# Nanobody replacements against a bulb-type lectin domain

Our target was a bulb-type lectin domain-containing protein from Kitasatospora.

Target sequence: MKNRIARTIRATVGVASVALAAALIPAGSASASANSFPYPNCSYDAGGFYFQHNNGVLMPGAAACTDKYELTLQNDGNLVLYNSSGSAIWSSQTWGHTPGSAFMQSDGNFVLYDNNHNALWSTSTWGNSGAWFFFQPDGNLVVYTGGNQFDPSGPIWSTGTYGK

Starting nanobody, numbered sequentially: QVQLVESGGGLVQAGGSLRLSCAASGRTDSIALAGWFRQAPGKEREFVAVVSKGGSMIDYAHSVKGRFTISRDNAKNTVYLQMNSLKPEDTAVYYCAVLTLDEGGRPKSYWGQGTQVTVSS

The predicted pose of the binder on its target:
Amino acid sequence: MKNRIARTIRATVGVASVALAAALIPAGSASASANSFPYPNCSYDAGGFYFQHNNGVLMPGAAACTDKYELTLQNDGNLVLYNSSGSAIWSSQTWGHTPGSAFMQSDGNFVLYDNNHNALWSTSTWGNSGAWFFFQPDGNLVVYTGGNQFDPSGPIWSTGTYGK
Amino acid sequence: QVQLVESGGGLVQAGGSLRLSCAASGRTDSIALAGWFRQAPGKEREFVAVVSKGGSMIDYAHSVKGRFTISRDNAKNTVYLQMNSLKPEDTAVYYCAVLTLDEGGRPKSYWGQGTQVTVSS
Repeated sequence: MKNRIARTIRATVGVASVALAAALIPAGSASASANSFPYPNCSYDAGGFYFQHNNGVLMPGAAACTDKYELTLQNDGNLVLYNSSGSAIWSSQTWGHTPGSAFMQSDGNFVLYDNNHNALWSTSTWGNSGAWFFFQPDGNLVVYTGGNQFDPSGPIWSTGTYGK
Repeated sequence: QVQLVESGGGLVQAGGSLRLSCAASGRTDSIALAGWFRQAPGKEREFVAVVSKGGSMIDYAHSVKGRFTISRDNAKNTVYLQMNSLKPEDTAVYYCAVLTLDEGGRPKSYWGQGTQVTVSS
């Protein structure tokens, strides 16, 4: 599996990673462009993608895809979840920054950093050692507290985007 | 909704190899992750390995990395654990596990009954 630059477009000038931005426009939205899904540069897994402390990192420009959804850390600094229609159904709203990476910390907080190691966004789930972040095949992003991928206890954060 | 049956355990001498199999049946299309755990006598159950449905996410416990290989055959709904260079401390009951997601996005884990692996010195 290789991280690759998948989409680099921004919401603002007529060049953007453009999605149908309706869900995000009121909050100073990002736009992303997707012509077909799954995008061929995306790392694909029908079972989804999990992130644990010391395991799994989303690098700038990298995208993870399931059958119907794409999670992309865009080069404009925005972490965006797209559906198969190319619509942005969630984002971290962190455009306008140079991204560093996004990963699960040992404290149970899933954090997006810029390239100077400043936190841009997080799930605010610190204090939950053993928590793990799951990009689910149903389109939901969730933090669970169970300490391993087979204990889906205590969802403590989610985007609520399943089936969108 | 998912039933798991492990096989392939047994007695083996240190330095030997075994291949464990876990056959899944039932609502297997809902399986997102599959993995192996083990429990030695007097110890808590511990993680061994995990693989995602697409095979792109694979992880191992530090104690088995480089010696064990997890894989899956989705056409057969079967998950494998190839165990090489076995040591007496690998002696345990090995459990297969899967994580499923239902139509409402609700996750649930299912576990097999376990298969014994005994590594003699």

All structures and changes in binding came from computation, not from experiment.

## L99E and G104I

We began in the binder's CDR3, where Leu99 rested against the target's Phe150 and Pro152, and Gly104 grazed its Tyr162. With L99E and G104I, computed binding went down sharply. No reliable pose emerged, and we kept the starting design. A charge on that nonpolar patch was probably costly, although losing the flexible glycine could also have mattered.

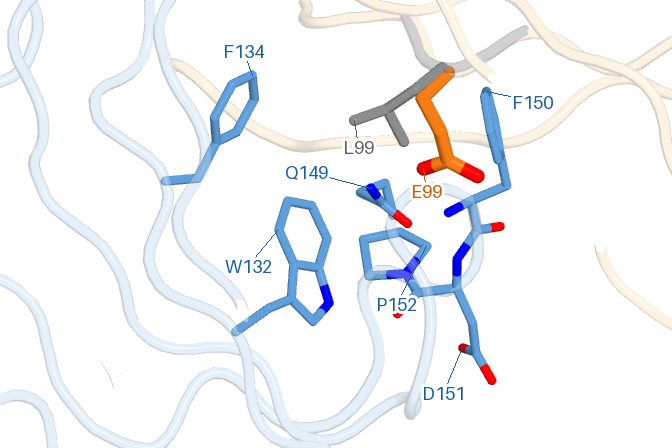
L99E overlaid on the earlier pose near Phe150 and Pro152, with the old side chain gray, the new one orange and target residues blue. The close-ups each come from a single predicted structure, whose polar contacts are dashed; the description keeps to bonds found in a majority of the models.

## S56E and S109D

Both binder serines made hydrogen bonds, Ser56 in CDR2 with the target's Asp45, and Ser109 in CDR3 with its Phe150 backbone. Together, S56E and S109D were predicted to impair binding severely. The complex could not be modelled with confidence, and we dropped the pair. Glutamate may have repelled Asp45, while aspartate could not donate a hydrogen bond as serine had.

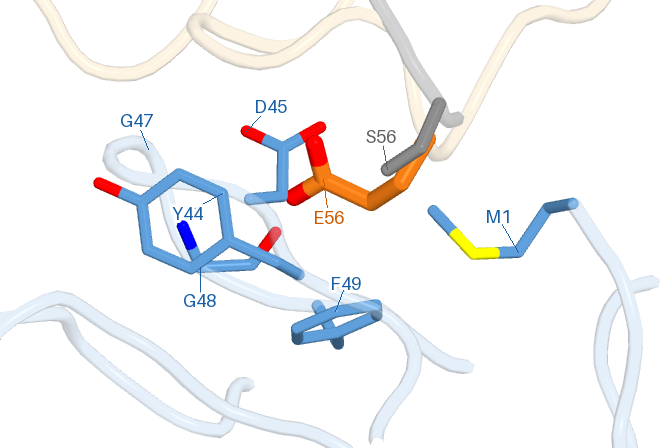
S56E overlaid on the earlier pose, near the target's Tyr44, Asp45 and Phe49.

## A32V and E103D

In CDR1, Ala32 touched the target's Gly47, while Glu103 in CDR3 had no lasting partner. The variant with A32V and E103D was predicted to bind better and became the best design so far. Val32 retained Gly47 and reached the target's Phe134 and Pro137, whereas Asp103 only brushed Tyr162. The extra nonpolar contact seemed the likelier explanation, but this step did not separate the replacements.

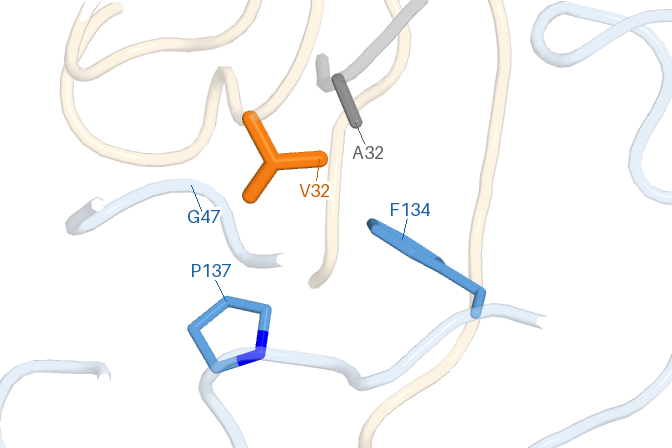
A32V with the target's Gly47, Phe134 and Pro137.

## P107L

Pro107 in CDR3 lay against the target's Tyr144 and Pro152. P107L was predicted to improve binding, so we carried it forward. Leucine held both contacts and added Trp132 and Phe134, on the target's strands. Its longer reach probably covered more of this aromatic surface, enough to outweigh the binder's Asp59 losing its hold on the target's Tyr50.

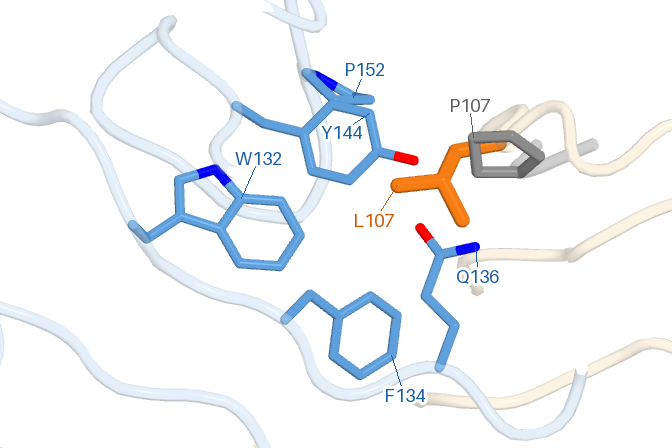
P107L among the target's Trp132, Phe134, Tyr144 and Pro152.

## G55E and V98F

Gly55 in CDR2 skimmed the target's Asp45, and Val98 in CDR3 skimmed its Phe150. After G55E and V98F, computed binding stayed about level, and we adopted neither. The new residues remained just as peripheral, which may explain why added charge and bulk mattered so little.

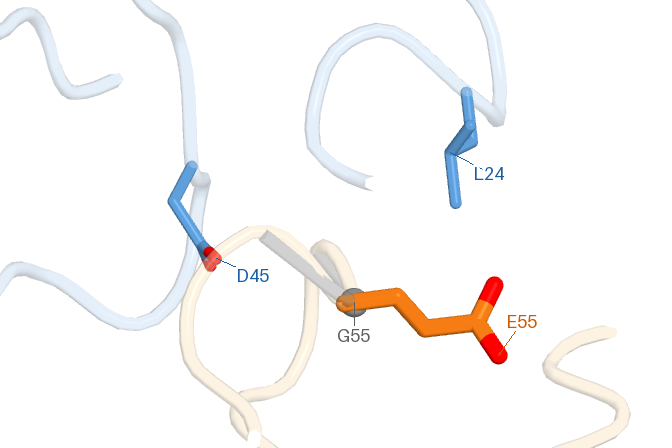
G55E near the target's Leu24 and Asp45, with the old binder overlaid on the new pose.

## G54Y and D59T

Within CDR2, the Gly54 backbone hydrogen-bonded to the target's Asp45, while Asp59 only grazed its Tyr50, Gln52 and Asn55. G54Y with D59T scored about level with the best design so far and was set aside.

Tyr54 kept the backbone bond and lay along the target's Tyr44, Asp45 and Ala46. Thr59 hydrogen-bonded to Tyr50, Gln52 and Asn55, and the binder's Lys53 and Ser56 gained bonds too. Those richer contacts did not explain the flat result.

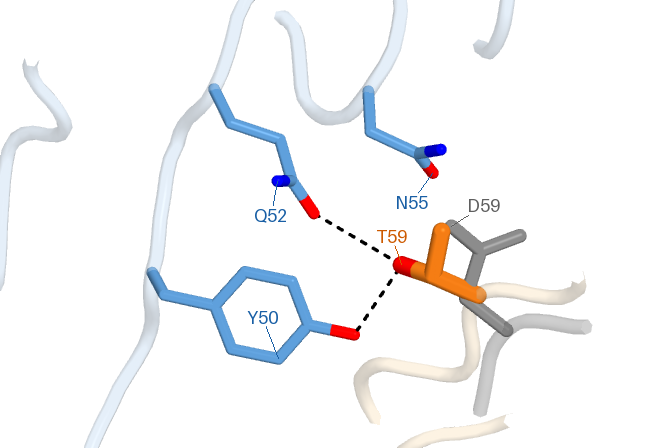
D59T with the target's Tyr50, Gln52 and Asn55.

## G55R and S109T

The binder's Gly55 still sat at the fringe of the target's Asp45, while Ser109 leaned on its Phe150 and bonded to that residue's backbone. With G55R and S109T, computed binding went up, giving us a new best design so far.

Yet Arg55 made only glancing contact, and Thr109 did what serine had done. Arginine may have offered a loose attraction to Asp45, or threonine may have steadied CDR3, but their contacts did not explain the gain.

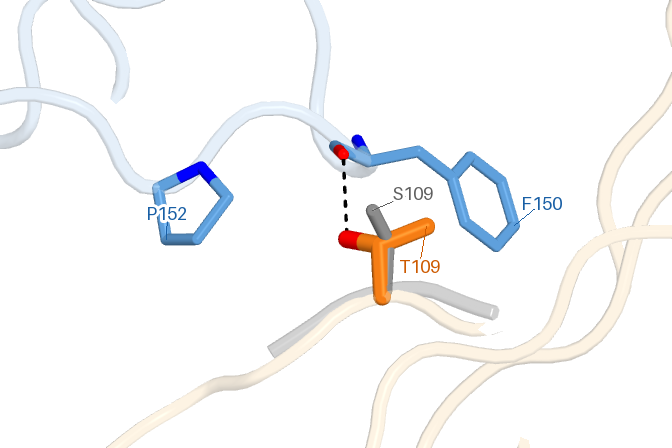
S109T beside the target's Phe150 and Pro152.

## M57Q

Met57 in CDR2 lay across the target's Arg7, Phe49 and Tyr50. M57Q left predicted binding essentially unchanged, so methionine stayed. Glutamine lost Arg7, kept the aromatic contacts and hydrogen-bonded to the backbone of the target's Gly48 and Tyr50. Polar bonds plausibly compensated for some lost nonpolar contact.

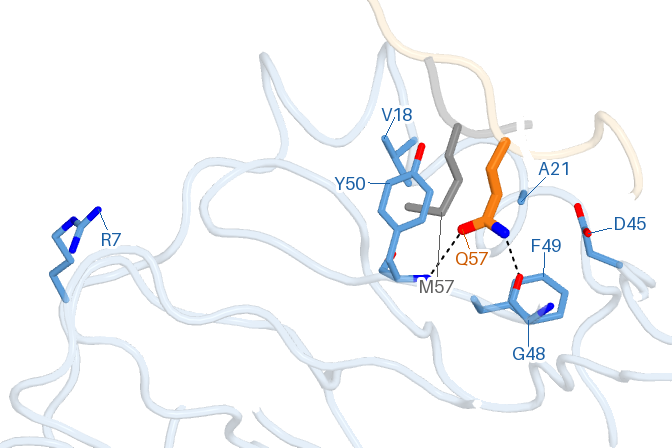
M57Q near the target's Arg7, Gly48, Phe49 and Tyr50.

## D103E

By now the binder's Asp103 made a backbone hydrogen bond to the target's Tyr162. D103E restored the original residue and ranked about the same, so we retained aspartate. The bond survived, presumably because it did not depend on side-chain length. This also pointed toward A32V as the source of that earlier pair's gain.

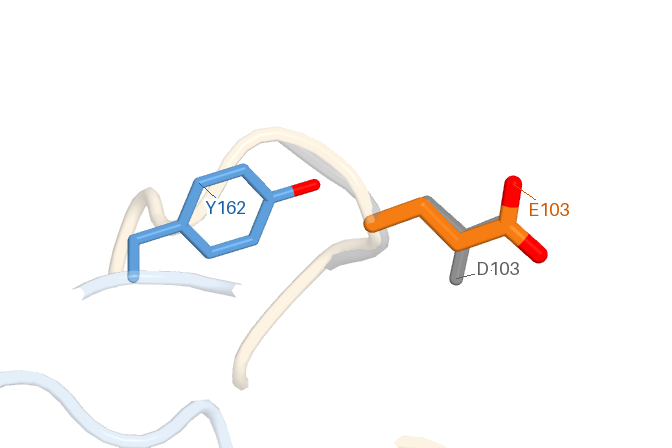
D103E beside the target's Tyr162.

## L33I and L99F

These binder leucines shared the target's Phe150, with Leu33 in CDR1 also touching Tyr50 and Gln149, and Leu99 touching Pro152. L33I with L99F scored far below the best design so far. We obtained no trustworthy pose and discarded the pair. Both residues stayed hydrophobic, so shape was the likely problem, whether isoleucine's earlier branch or phenylalanine's ring.

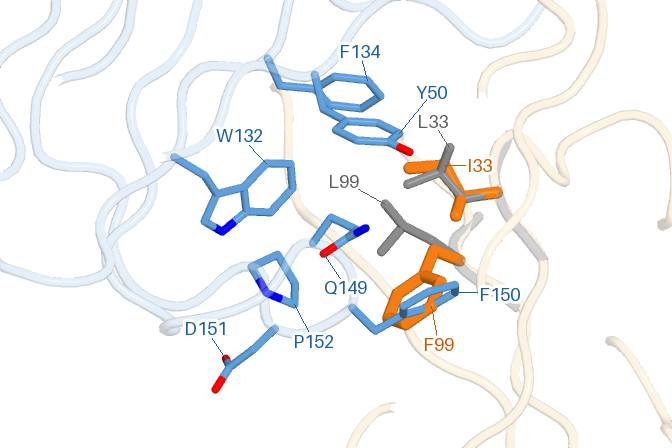
L33I and L99F overlaid on the earlier pose, near the target's Tyr50, Gln149, Phe150 and Pro152.

## G35Y

Gly35 in CDR1 made only light contact with the target's Phe150. G35Y was predicted to bind far worse and was rejected. There was no dependable pose to inspect, but glycine may have been leaving room for Phe150 that tyrosine took away. A light contact did not necessarily mean spare space.

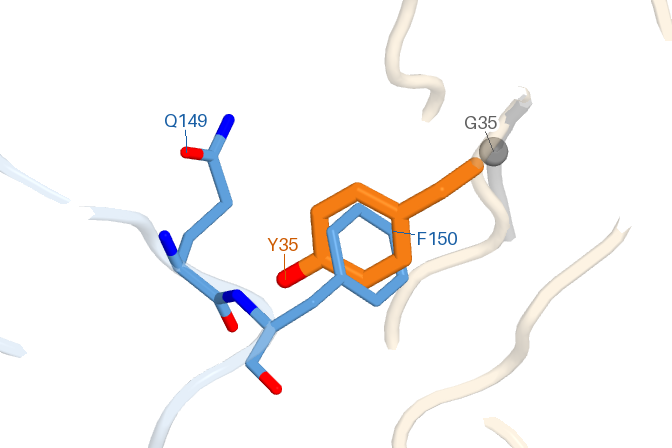
G35Y overlaid on the earlier pose, near the target's Gln149 and Phe150.

## M57K and T109W

The binder's Met57 touched the target's Arg7, Phe49 and Tyr50, while Thr109 lay against Phe150 and bonded to its backbone. Under M57K and T109W, computed binding went down steeply. The placement became uncertain, and neither replacement was kept. Lysine could have repelled Arg7, or tryptophan could have crowded Phe150 while sacrificing the hydroxyl's bond.

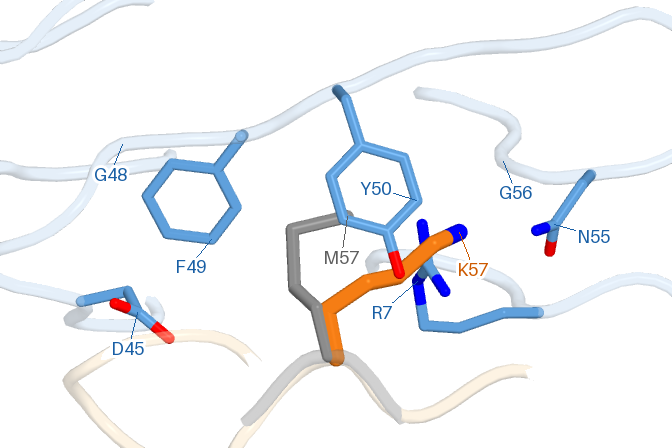
M57K overlaid on the earlier pose, near the target's Arg7, Phe49 and Tyr50.

## S56T

The binder's Ser56 nestled against the target's Asp45, hydrogen-bonding through both backbone and side chain. S56T made no real difference to predicted binding, and serine remained. Threonine preserved these interactions, suggesting that a small hydroxyl residue suited the site and an extra methyl added little.

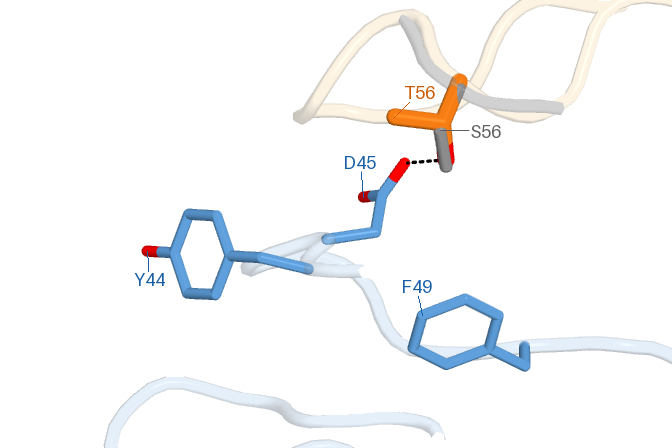
S56T with the target's Tyr44, Asp45 and Phe49.

## L107P

Leu107 in CDR3 now contacted the target's Phe134, Tyr144 and Pro152. Reverting it with L107P ranked lower, so we kept leucine. Proline lost Phe134, and the binder's Leu101 lost the target's Asp138. Comparisons in both directions thus supported the idea that leucine's reach suited this aromatic patch.

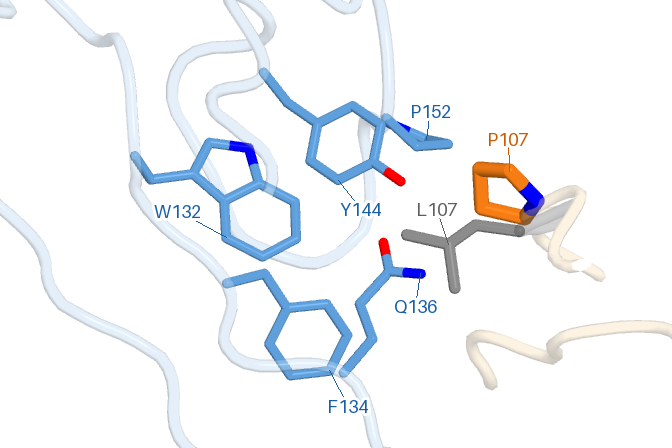
L107P among the target's Trp132, Phe134, Tyr144 and Pro152.

## V98A and L101Y

In CDR3, Val98 brushed the target's Phe150, and Leu101 rested along its Gln136, Pro137 and Asp138. V98A and L101Y were predicted to impair binding greatly, and we left them behind.

The pose shifted. Ala98 still brushed Phe150, but Tyr101 merely grazed the target's Asp67 and Pro137. The binder's Val32 traded Phe134 and Pro137 for Ala46, and Leu33 traded Tyr50 for Gly47. Tyrosine may have been too bulky, though alanine could also have loosened CDR3.

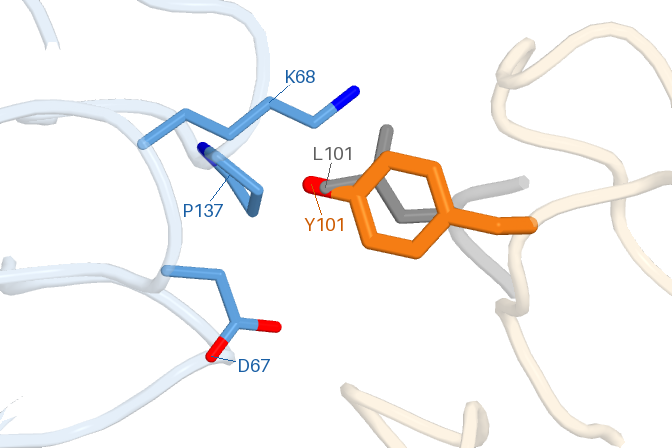
L101Y near the target's Asp67, Lys68 and Pro137, with the old binder overlaid on the new pose.

## G54S and D103L

Both binder positions made backbone hydrogen bonds, Gly54 to the target's Asp45 and Asp103 to its Tyr162. The combination of G54S and D103L ranked far lower and was not retained.

Both bonds vanished in a shifted pose, with Ser54 against the target's Tyr44 and Leu103 just reaching its Lys68. The binder's Val32 and Leu33 again lost their aromatic partners. Since tyrosine had been accommodated at position 54, size alone seemed an unlikely cause, and either replacement might have altered a loop's shape.

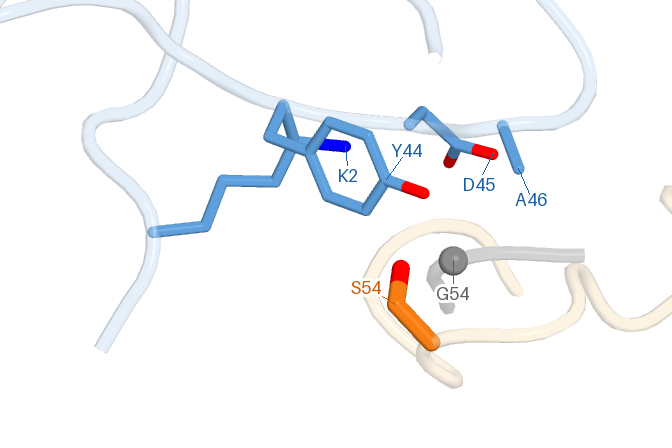
G54S near the target's Tyr44, Asp45 and Ala46.

## D59V

In the best design so far, Asp59 of CDR2 had a salt bridge to the target's Arg7 and hydrogen bonds to its Tyr50 and Asn55. D59V was predicted to bind much worse, so aspartate stayed. No credible pose was found. Similarly shaped threonine had been tolerated alongside G54Y in an earlier design, suggesting that valine's inability to make side-chain hydrogen bonds was the trouble.

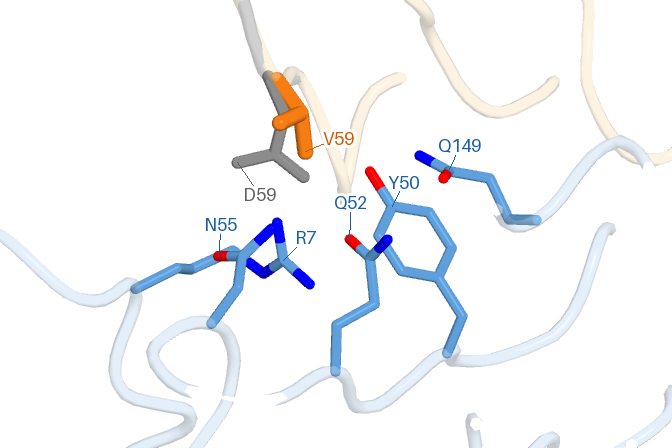
D59V overlaid on the earlier pose, near the target's Arg7, Tyr50 and Asn55.

## The resulting design and the target's preferences

The best design overall carried A32V, G55R, E103D, P107L and S109T. It was predicted to bind far better than the start, with a confidently modelled interface.

Its sequence was: QVQLVESGGGLVQAGGSLRLSCAASGRTDSIVLAGWFRQAPGKEREFVAVVSKGRSMIDYAHSVKGRFTISRDNAKNTVYLQMNSLKPEDTAVYYCAVLTLDDGGRLKTYWGQGTQVTVSS

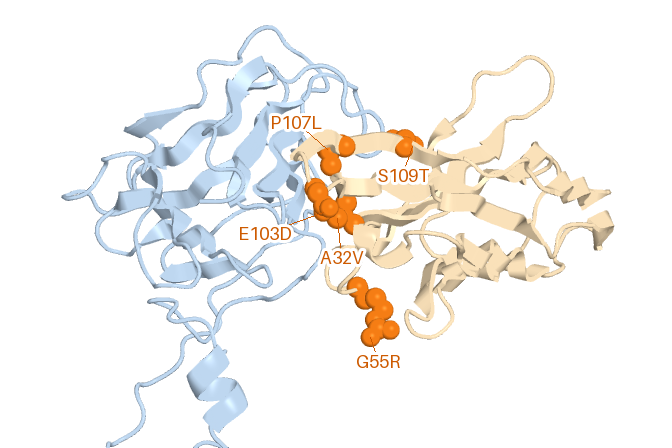
The final complex, with the target pale blue, the binder pale orange and side chains that differ from the start as orange spheres.

So what did the predictions favor? They favored a close nonpolar fit around the target's Phe150, supplied by the binder's Leu33, Phe37, Val50, Ala97 and Leu99, with Gly35 apparently leaving room. They also favored aliphatic side chains reaching the target's Phe134, clearly Leu107 and probably Val32, with Leu101 lying along Pro137.

On the polar side, they favored keeping the binder's Ser52, the Gly54 backbone and a small hydroxyl residue at 56 around the target's Asp45. Binder position 109 suited serine or threonine, 57 accepted methionine or glutamine, and 59 seemed to need a hydrogen-bonding side chain.

The clearest replacements to avoid were tyrosine at binder position 35, valine at 59 and a return to proline at 107. With less certainty, because they came in pairs, the predictions disfavored acids at 56, 99 and 109, lysine at 57, and aromatic rings at 99, 101 and 109. The same caution applied to L33I and D103L, and to their fellow suspects G54S, V98A and G104I.